Substitutions in a minibinder against a Sphingomonadaceae ester cyclase

Target, an ester cyclase from Sphingomonadaceae: MSDLESIYRRYLAQCNERKFDELGEFMHDQLQLNGKAISRAGFADRLHSLIDAVPDFRWDLIDLVSSGCKLAVRNRTSGTPRTQWQGVEPNGNSVAVTELVFYTYRDGKIAEIWVLFDLAAIRAQLS

Starting minibinder: MSVEEARRRAEEEEKALLKLRAKVREKLKEVLKEEYGAKYVSVFFPDDDGELVRAVFVDEEGNRYRVKLLDIEFEGENILDLKDVKIKDIEVER

Co-folded model of the target and the binder:
Amino acid sequence: MSDLESIYRRYLAQCNERKFDELGEFMHDQLQLNGKAISRAGFADRLHSLIDAVPDFRWDLIDLVSSGCKLAVRNRTSGTPRTQWQGVEPNGNSVAVTELVFYTYRDGKIAEIWVLFDLAAIRAQLS
Amino acid sequence: MSVEEARRRAEEEEKALLKLRAKVREKLKEVLKEEYGAKYVSVFFPDDDGELVRAVFVDEEGNRYRVKLLDIEFEGENILDLKDVKIKDIEVER
């Protein structure tokens, strides 16, 4: 299997380029998101909706650790919400908060995602 | 039909769905901006039952709204060919 770090960096670059409808190289057509089944099309819609809410949203990779088929990532995510994001209403401020993600790969593609945003930081920065 | 052929068909159907969603998203944003004074629009396509699409928007004054009722019109019998999106009702969001 190729280096998961290099694969993930290409995936993240594609997300920052808003190419959410072209994720078949990186993820299975059916996957688990935070313990619930979701299609790749449904995941793409969540990403489109994120950009609707935060048009200048950006992921910056800060750190990662891989072991076997698992990848743990720490991203800094930033932007200026224009509509509700993560259950928090916009107030005109920009945010920069941590996102923590665990990925499980199967046959070289993402099969499972566990993601958490620092919701307390989001609320504090948008208060 | 072979497993490989079934997978290709599923991928083609996915591409068609994504294209339709992009068209609906674009048209809904256009209608809300032009007819309701929306400055920012957020669109979501739920995976579950209930509604095909949901939208919220913010106007120039910062007031927040949710689209309560809309109709999606398709060309003929092909639900993948979008004709129009018509807003039927909105509500203020607090």
């Amino acid at each position: 299997m190729s280096d998961l770090e290099s694969i993930y960096r290409r995936y993240l670059a594609q997300c920052n380029e808003r190419k959410f409808d072209e994720l078949g190289e990186f993820m299975h057509d059916q996957l688990q998101l935070n313990g619930k089944a979701i299609s790749r099309a449904g995941f793409a819609d969540r990403l489109h909706s994120l950009i609707d809410a935060v048009p200048d949203f950006r992921w910056d990779l800060i750190d990662l650790v891989s072991s076997g088929c698992k990848l743990a990532v720490r991203n800094r995510t930033s932007g200026t919400p224009r509509t509700q994001w993560q259950g928090v209403e916009p107030n005109g401020n920009s945010v920069a908060v941590t996102e923590l993600v665990f990925y499980t790969y199967r046959d070289g593609k993402i099969a499972e995602i566990w993601v958490l945003f620092d919701l307390a930081a989001i609320r504090a920065q948008l208060s | 039909m072979s497993v490989e052929e079934a997978r290709r068909r599923a991928e083609e159907e996915e591409k068609a769905l994504l294209k339709l969603r992009a068209k609906v998203r674009e048209k809904l944003k256009e209608v809300l901006k032009e007819e309701y004074g929306a400055k920012y629009v957020s669109v979501f396509f739920p995976d579950d039952d209930g509604e095909l699409v949901r939208a919220v928007f913010v106007d120039e004054e910062g007031n927040r709204y949710r689209v309560k009722l809309l109709d999606i019109e398709f060309e003929g019998e092909n639900i993948l060919d979008l004709k129009d999106v018509k807003i039927k009702d909105i509500e203020v969001e607090r």

Every structure and every effect on binding described here is a computed prediction, not a measurement.

1. Problem: Binder K39, in strand 1, has no steady contact with the target. Is the predicted effect of K39->E on affinity positive, negative, or null? Solution: Positive. E39 makes no steady contact either, and binder R21 loses its hydrogen bond to the backbone of target A41, so the contacts do not explain the gain. This design becomes the parent, the best so far and the basis for further substitutions.

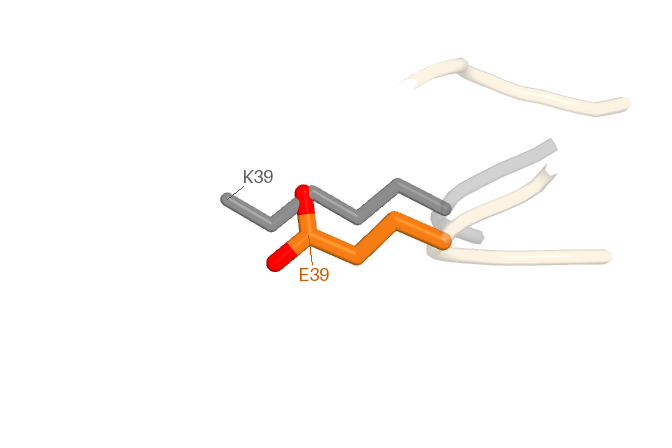
K39->E, with no target residue near enough to draw; close-ups show old side chains in gray, new ones in orange and target residues in blue. In every panel, a dashed line is a polar contact in that particular model; the text counts only contacts that most of the models share.

2. Problem: Binder K29, in helix 1, forms a salt bridge with target D52, and binder Y40, in strand 1, rests against target R82. Does K29->G + Y40->E leave predicted binding intact? Solution: No, it impairs it severely, and the binder cannot be placed reliably. Both a charge pair and an aromatic ring are removed, so this design cannot assign the blame. The parent stays.

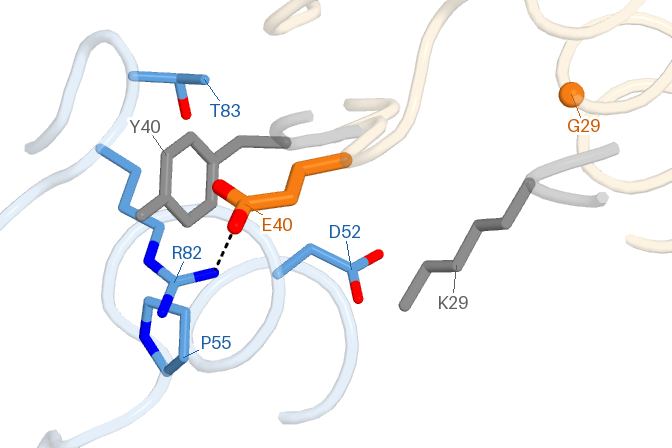
K29->G + Y40->E, with target D52, P55, R82 and T83.

3. Problem: Binder E14, in helix 1, forms a salt bridge with target R40. Classify the predicted effect of E14->L on affinity: enhancing, neutral, or detrimental? Solution: Strongly detrimental, and no dependable binding mode emerges. Leucine cannot pair with arginine's charge, which suggests that the bridge helps anchor the helix. E14 is kept.

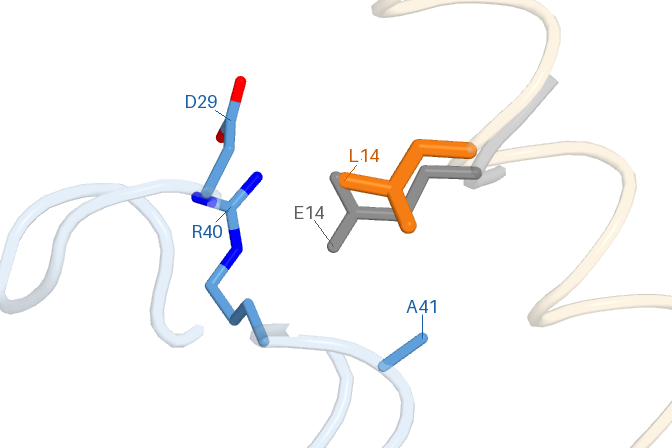
E14->L, with target D29, R40 and A41.

4. Problem: The ring of binder Y40 lies against target R82. Is Y40->A expected to be affinity-enhancing or affinity-reducing? Solution: Expected to be sharply reducing, with the binder's position left uncertain. An aromatic ring offers arginine a broad, flat surface that a methyl group probably cannot replace. Y40 is kept.

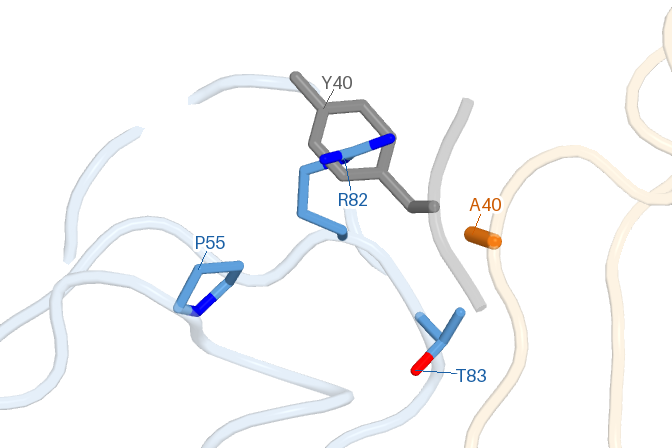
Y40->A, with target P55, R82 and T83.

5. Problem: Binder K29 pairs with target D52. Is the predicted effect of K29->M on affinity positive, negative, or null? Solution: Strongly negative, and the complex takes no definite arrangement. Methionine has roughly lysine's reach without its charge, so the charge is probably what counts, consistent with the glycine in design 2. K29 is kept.

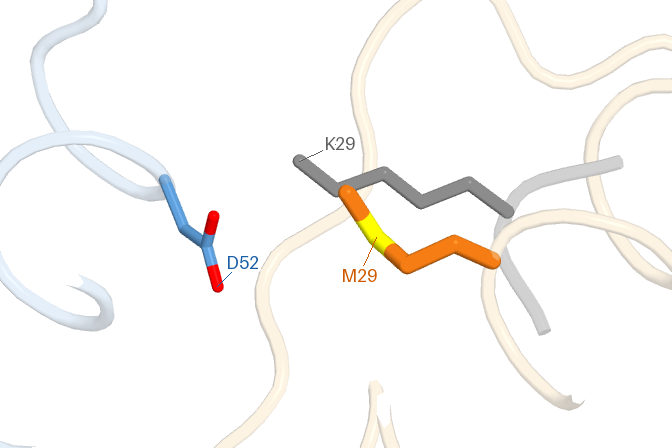
K29->M, with target D52.

6. Problem: Binder V58, in strand 2, only grazes target R82 and T83. Does V58->E leave predicted binding intact? Solution: No, it impairs it greatly. E58 forms a salt bridge with target R82, but the binder shifts. Binder L18, R21 and R25 gain contacts with target G42, D45 and S49, respectively, while binder E14 loses target R40, binder L18 leaves target D21, and binder F45 loses its backbone hydrogen bond to target D45. The new bridge seems to come at the cost of better anchors. V58 is kept.

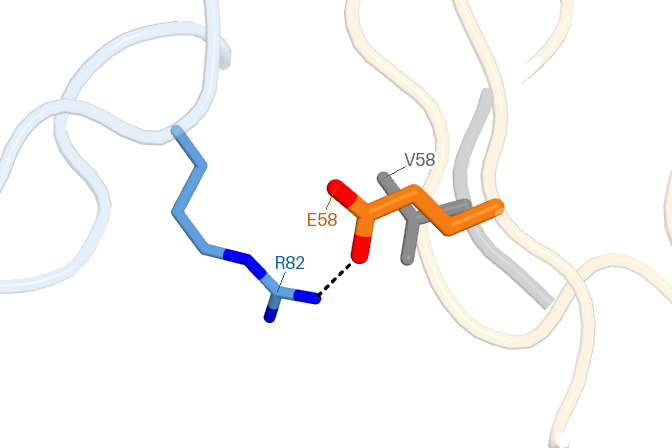
V58->E, with target R82 and the old binder laid onto the new pose.

7. Problem: Binder R25, in helix 1, forms salt bridges with target D45 and D52 and leans on target H48. Binder R94, at the chain's end, brushes target E89. Classify the predicted effect of R25->V + R94->I: enhancing, neutral, or detrimental? Solution: Strongly detrimental, with no reliable placement. Losing R25 is the likelier cause, since valine lacks the reach and charge to span the aspartates, but neither substitution is isolated. The parent stays.

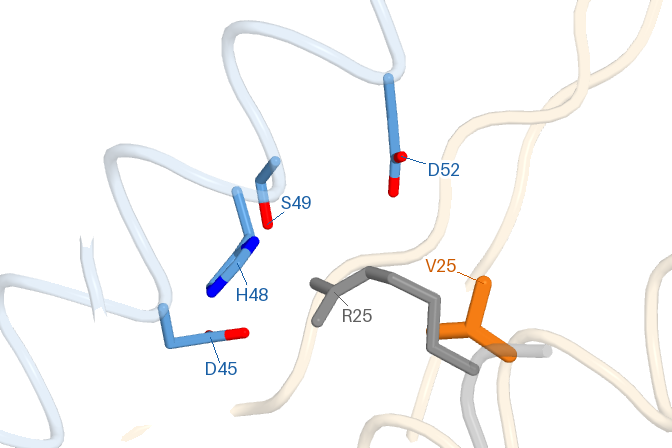
R25->V, with target D45, H48, S49 and D52 and the variant laid onto the parent's pose.

8. Problem: Binder V58 sits lightly against target R82 and T83. Is V58->K expected to be affinity-enhancing or affinity-reducing? Solution: Expected to be greatly reducing. K58 forms a salt bridge with target E89, and binder R21, Y40 and D47 gain contacts with target A41, T83 and S39, respectively, although binder S42 leaves T83. The contacts hardly explain so large a drop. Since both charges fare poorly, this site probably prefers a compact, nonpolar side chain. V58 is kept.

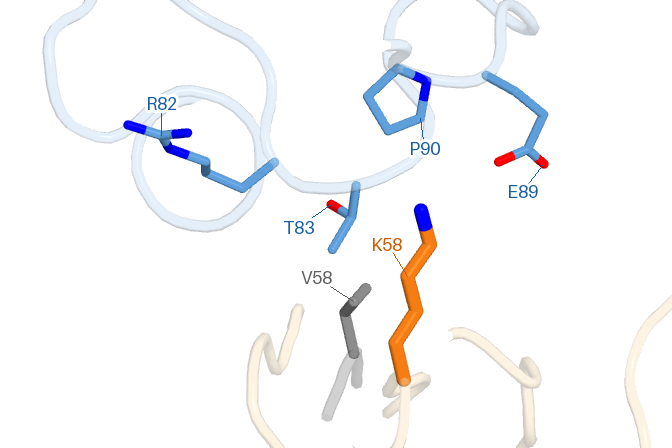
V58->K, with target R82, T83, E89 and P90.

9. Problem: Binder R94 makes only glancing contact with target E89. Is the predicted effect of R94->D on affinity positive, negative, or null? Solution: Negative. D94 has no steady target contact, while binder R21 regains its hydrogen bond to target A41. Giving up a positive charge near E89 may remove a loose attraction, which could also apply in design 7. R94 is kept.

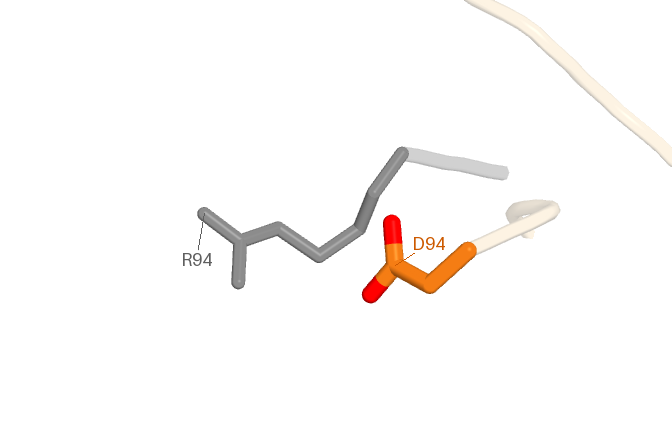
R94->D, with no target residue near enough to draw.

10. Problem: Binder F44, in strand 1, lightly touches target D45 and S49. Does F44->K leave predicted binding intact? Solution: No, it impairs it badly, and the binder finds no clear position. Lysine might seem a good partner for the aspartate, and the parent's contacts do not explain why it fares so poorly. The parent stays.

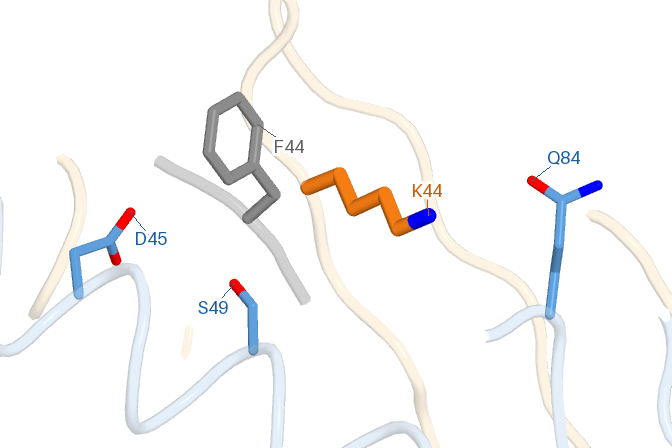
F44->K, with target D45, S49 and Q84.

11. Problem: Binder L17, in helix 1, just reaches target A41. Classify the predicted effect of L17->P: enhancing, neutral, or detrimental? Solution: Strongly detrimental. P17 has no steady target contact. Binder R21 gains a salt bridge with target D45 and binder V56 meets target T83, but binder F45 loses its packing and backbone hydrogen bond with D45. Proline cannot donate a helical hydrogen bond and probably distorts the helix. L17 is kept.

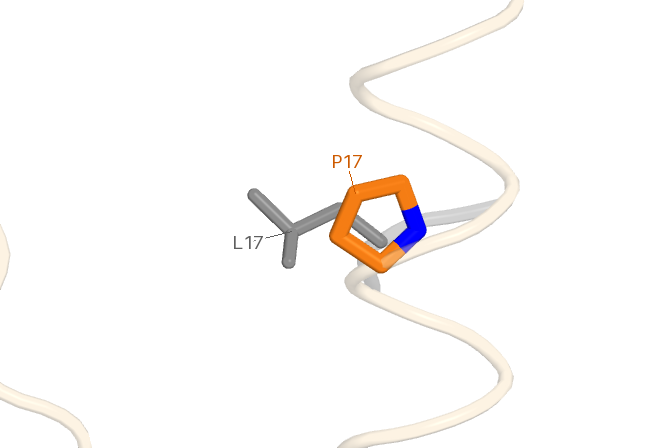
L17->P, with the old binder laid onto the new pose and no target residue near enough to draw.

12. Problem: Binder F45, in the loop after strand 1, lies against target D45 and hydrogen-bonds to it through the backbone. Is F45->L expected to be affinity-enhancing or affinity-reducing? Solution: Expected to be sharply reducing, with no trustworthy model of the complex. Leucine offers the same backbone groups, so the ring may be what holds the loop in position to use them. F45 is kept.

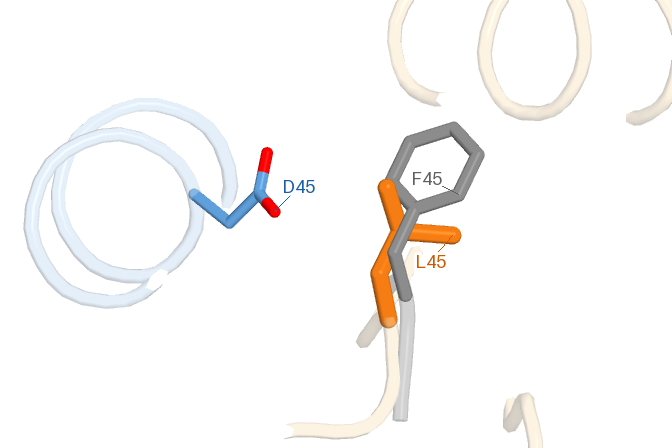
F45->L, with target D45.

13. Problem: Binder V43, in strand 1, makes backbone hydrogen bonds with target S49 and D52. Is the predicted effect of V43->T on affinity positive, negative, or null? Solution: Strongly negative, and the binding mode becomes uncertain. Threonine has nearly valine's shape but trades a methyl for a hydroxyl, so a nonpolar side chain may be needed to seat this strand. V43 is kept.

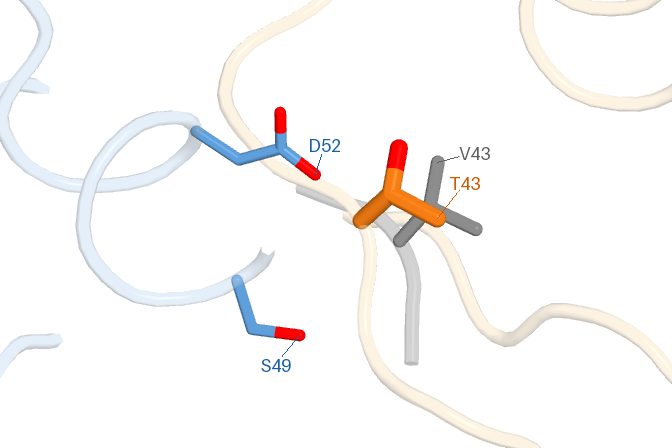
V43->T, with target S49 and D52 and the variant laid onto the parent's pose.

14. Problem: Binder Y40 sits against target R82. Does Y40->E, this time alone, leave predicted binding intact? Solution: No, it impairs it severely, and no reliable complex is modelled. This substitution is therefore enough to cause a drop like that of design 2. Neither alanine nor a complementary charge replaces tyrosine, which points to a need for its ring. Y40 is kept.

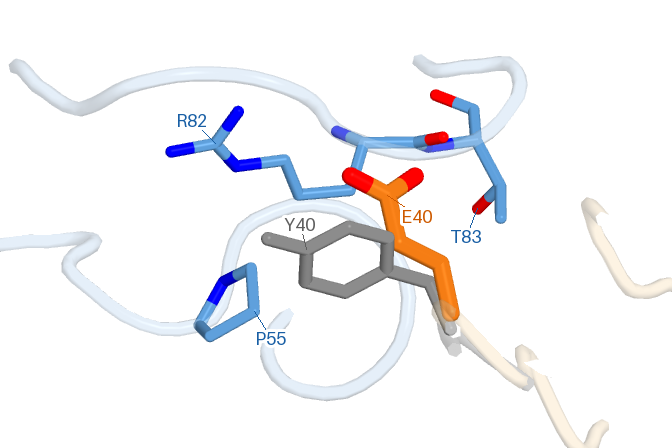
Y40->E, with target P55, R82 and T83 and the variant laid onto the parent's pose.

15. Problem: Binder L18, in helix 1, nestles against target D21 and A41. Classify the predicted effect of L18->M: enhancing, neutral, or detrimental? Solution: Strongly detrimental. M18 holds A41 but loses D21. Binder S42 gains packing with target D52, and binder E93 comes near the like-charged target E89. Branched leucine may fill this spot better than flexible methionine, and repulsion may add to the cost. L18 is kept.

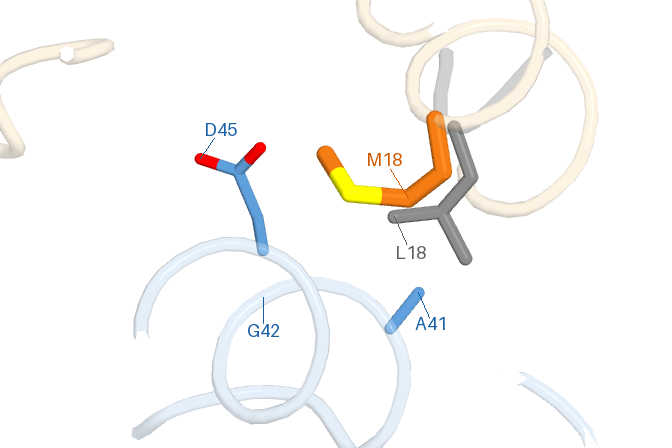
L18->M, with target A41, G42 and D45 and the old binder laid onto the new pose.

16. Problem: Binder F44 skims target D45 and S49, while binder L69, in strand 3, has no steady target contact. Is F44->R + L69->R expected to be affinity-enhancing or affinity-reducing? Solution: Expected to be neither. R44 forms a salt bridge with target D45 and rests on S49, but approaches the positive target R46. R69 makes no steady contact, and binder R21 and S42 gain hydrogen bonds to target A41 and S49, respectively. Attraction and repulsion may cancel, though the substitutions' effects cannot be separated. Neither is carried forward from this design.

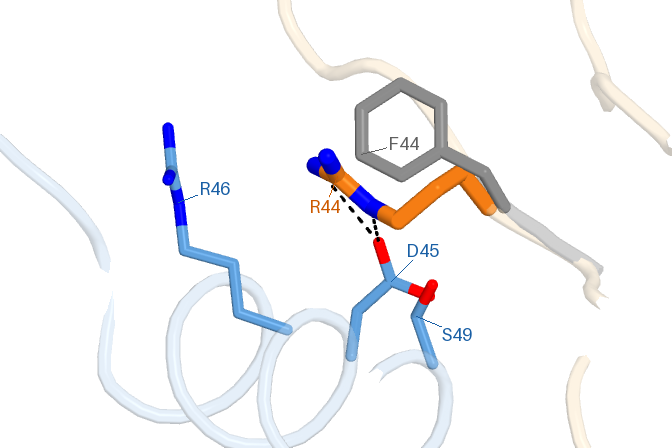
F44->R, with target D45, R46 and S49.

17. Problem: Binder R64, in strand 3, lies along target E89 and forms a salt bridge with it. Is the predicted effect of R64->S on affinity positive, negative, or null? Solution: Positive. S64 hydrogen-bonds to E89. Binder R21 and S42 gain hydrogen bonds to the backbone of target A41 and A53, respectively, while S42 leaves target T83. A smaller polar residue may let the binder settle more comfortably while still engaging E89. This design becomes the parent.

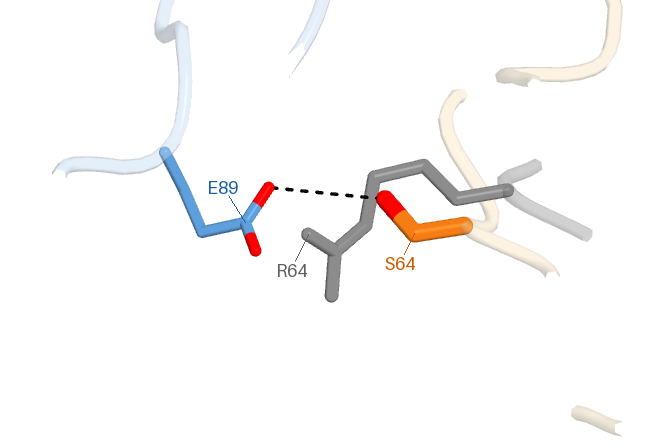
R64->S, with target E89.

18. Problem: In this parent, binder F44 rests on target S49, and binder V56, in strand 2, grazes target T83. Does F44->R + V56->I leave predicted binding intact? Solution: Yes, and it improves it. R44 forms a salt bridge with target D45 and lies against target R46 despite their like charges, while I56 lightly touches target T83 and Q84. Binder S42 now fits against target D52, A53 and T83, although its hydrogen bond to A53 is lost, as is that of binder S64 to target E89. Arginine's flat end can stack against another arginine, which might distinguish it from the lysine of design 10, but neither substitution can be credited alone. Both are kept.

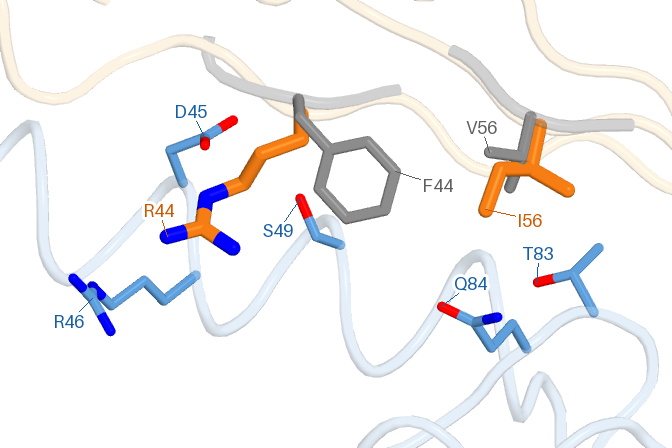
F44->R + V56->I, with target D45, R46, S49, T83 and Q84.

The best design overall carries K39->E + F44->R + V56->I + R64->S. It is predicted to bind far better than the starting minibinder, and its interface is modelled with confidence.

Final minibinder: MSVEEARRRAEEEEKALLKLRAKVREKLKEVLKEEYGAEYVSVRFPDDDGELVRAIFVDEEGNSYRVKLLDIEFEGENILDLKDVKIKDIEVER

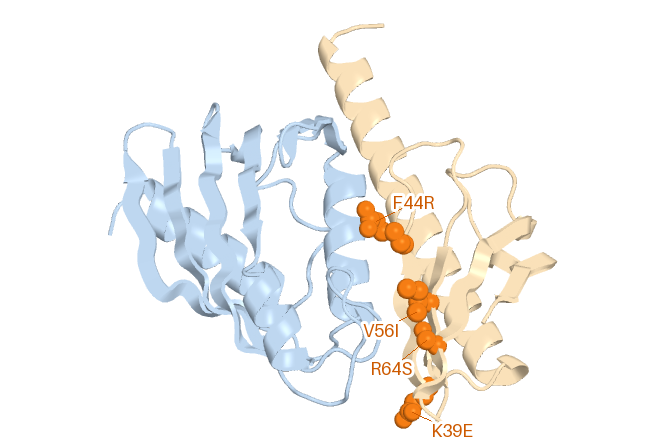
The final complex, with the target in pale blue, the binder in pale orange and the side chains that differ from the start as orange spheres.

The predictions favor a binder that grips the target helix running from R40 to A53 with matching charges and backbone hydrogen bonds. On binder helix 1, they favor acidic E14 opposite target R40, branched L18 against target D21 and A41, and basic R25 and K29 facing target D45 and D52. On the binder's first strand and the following loop, nonpolar V43 and aromatic F45 appear to position the backbone against target D45, S49 and D52, with small S42 fitted beside target A53 and T83. Arginine at binder 44, tested only alongside other substitutions, pairs with target D45, and binder D47 pairs with the neighboring target R46.

Toward the target's R82 to E89 loop, the predictions favor aromatic Y40, compact nonpolar V58 and small polar S64 on the binder, with R94 retained. They also favor E39, for reasons the contacts do not reveal. They disfavor removing the helix's salt bridges or the rings at binder 40 and 45, proline at 17, lysine at 44, and either charge at 58, even when it forms a new salt bridge. Even conservative substitutions at binder 18, 43 and 45 are predicted to be costly.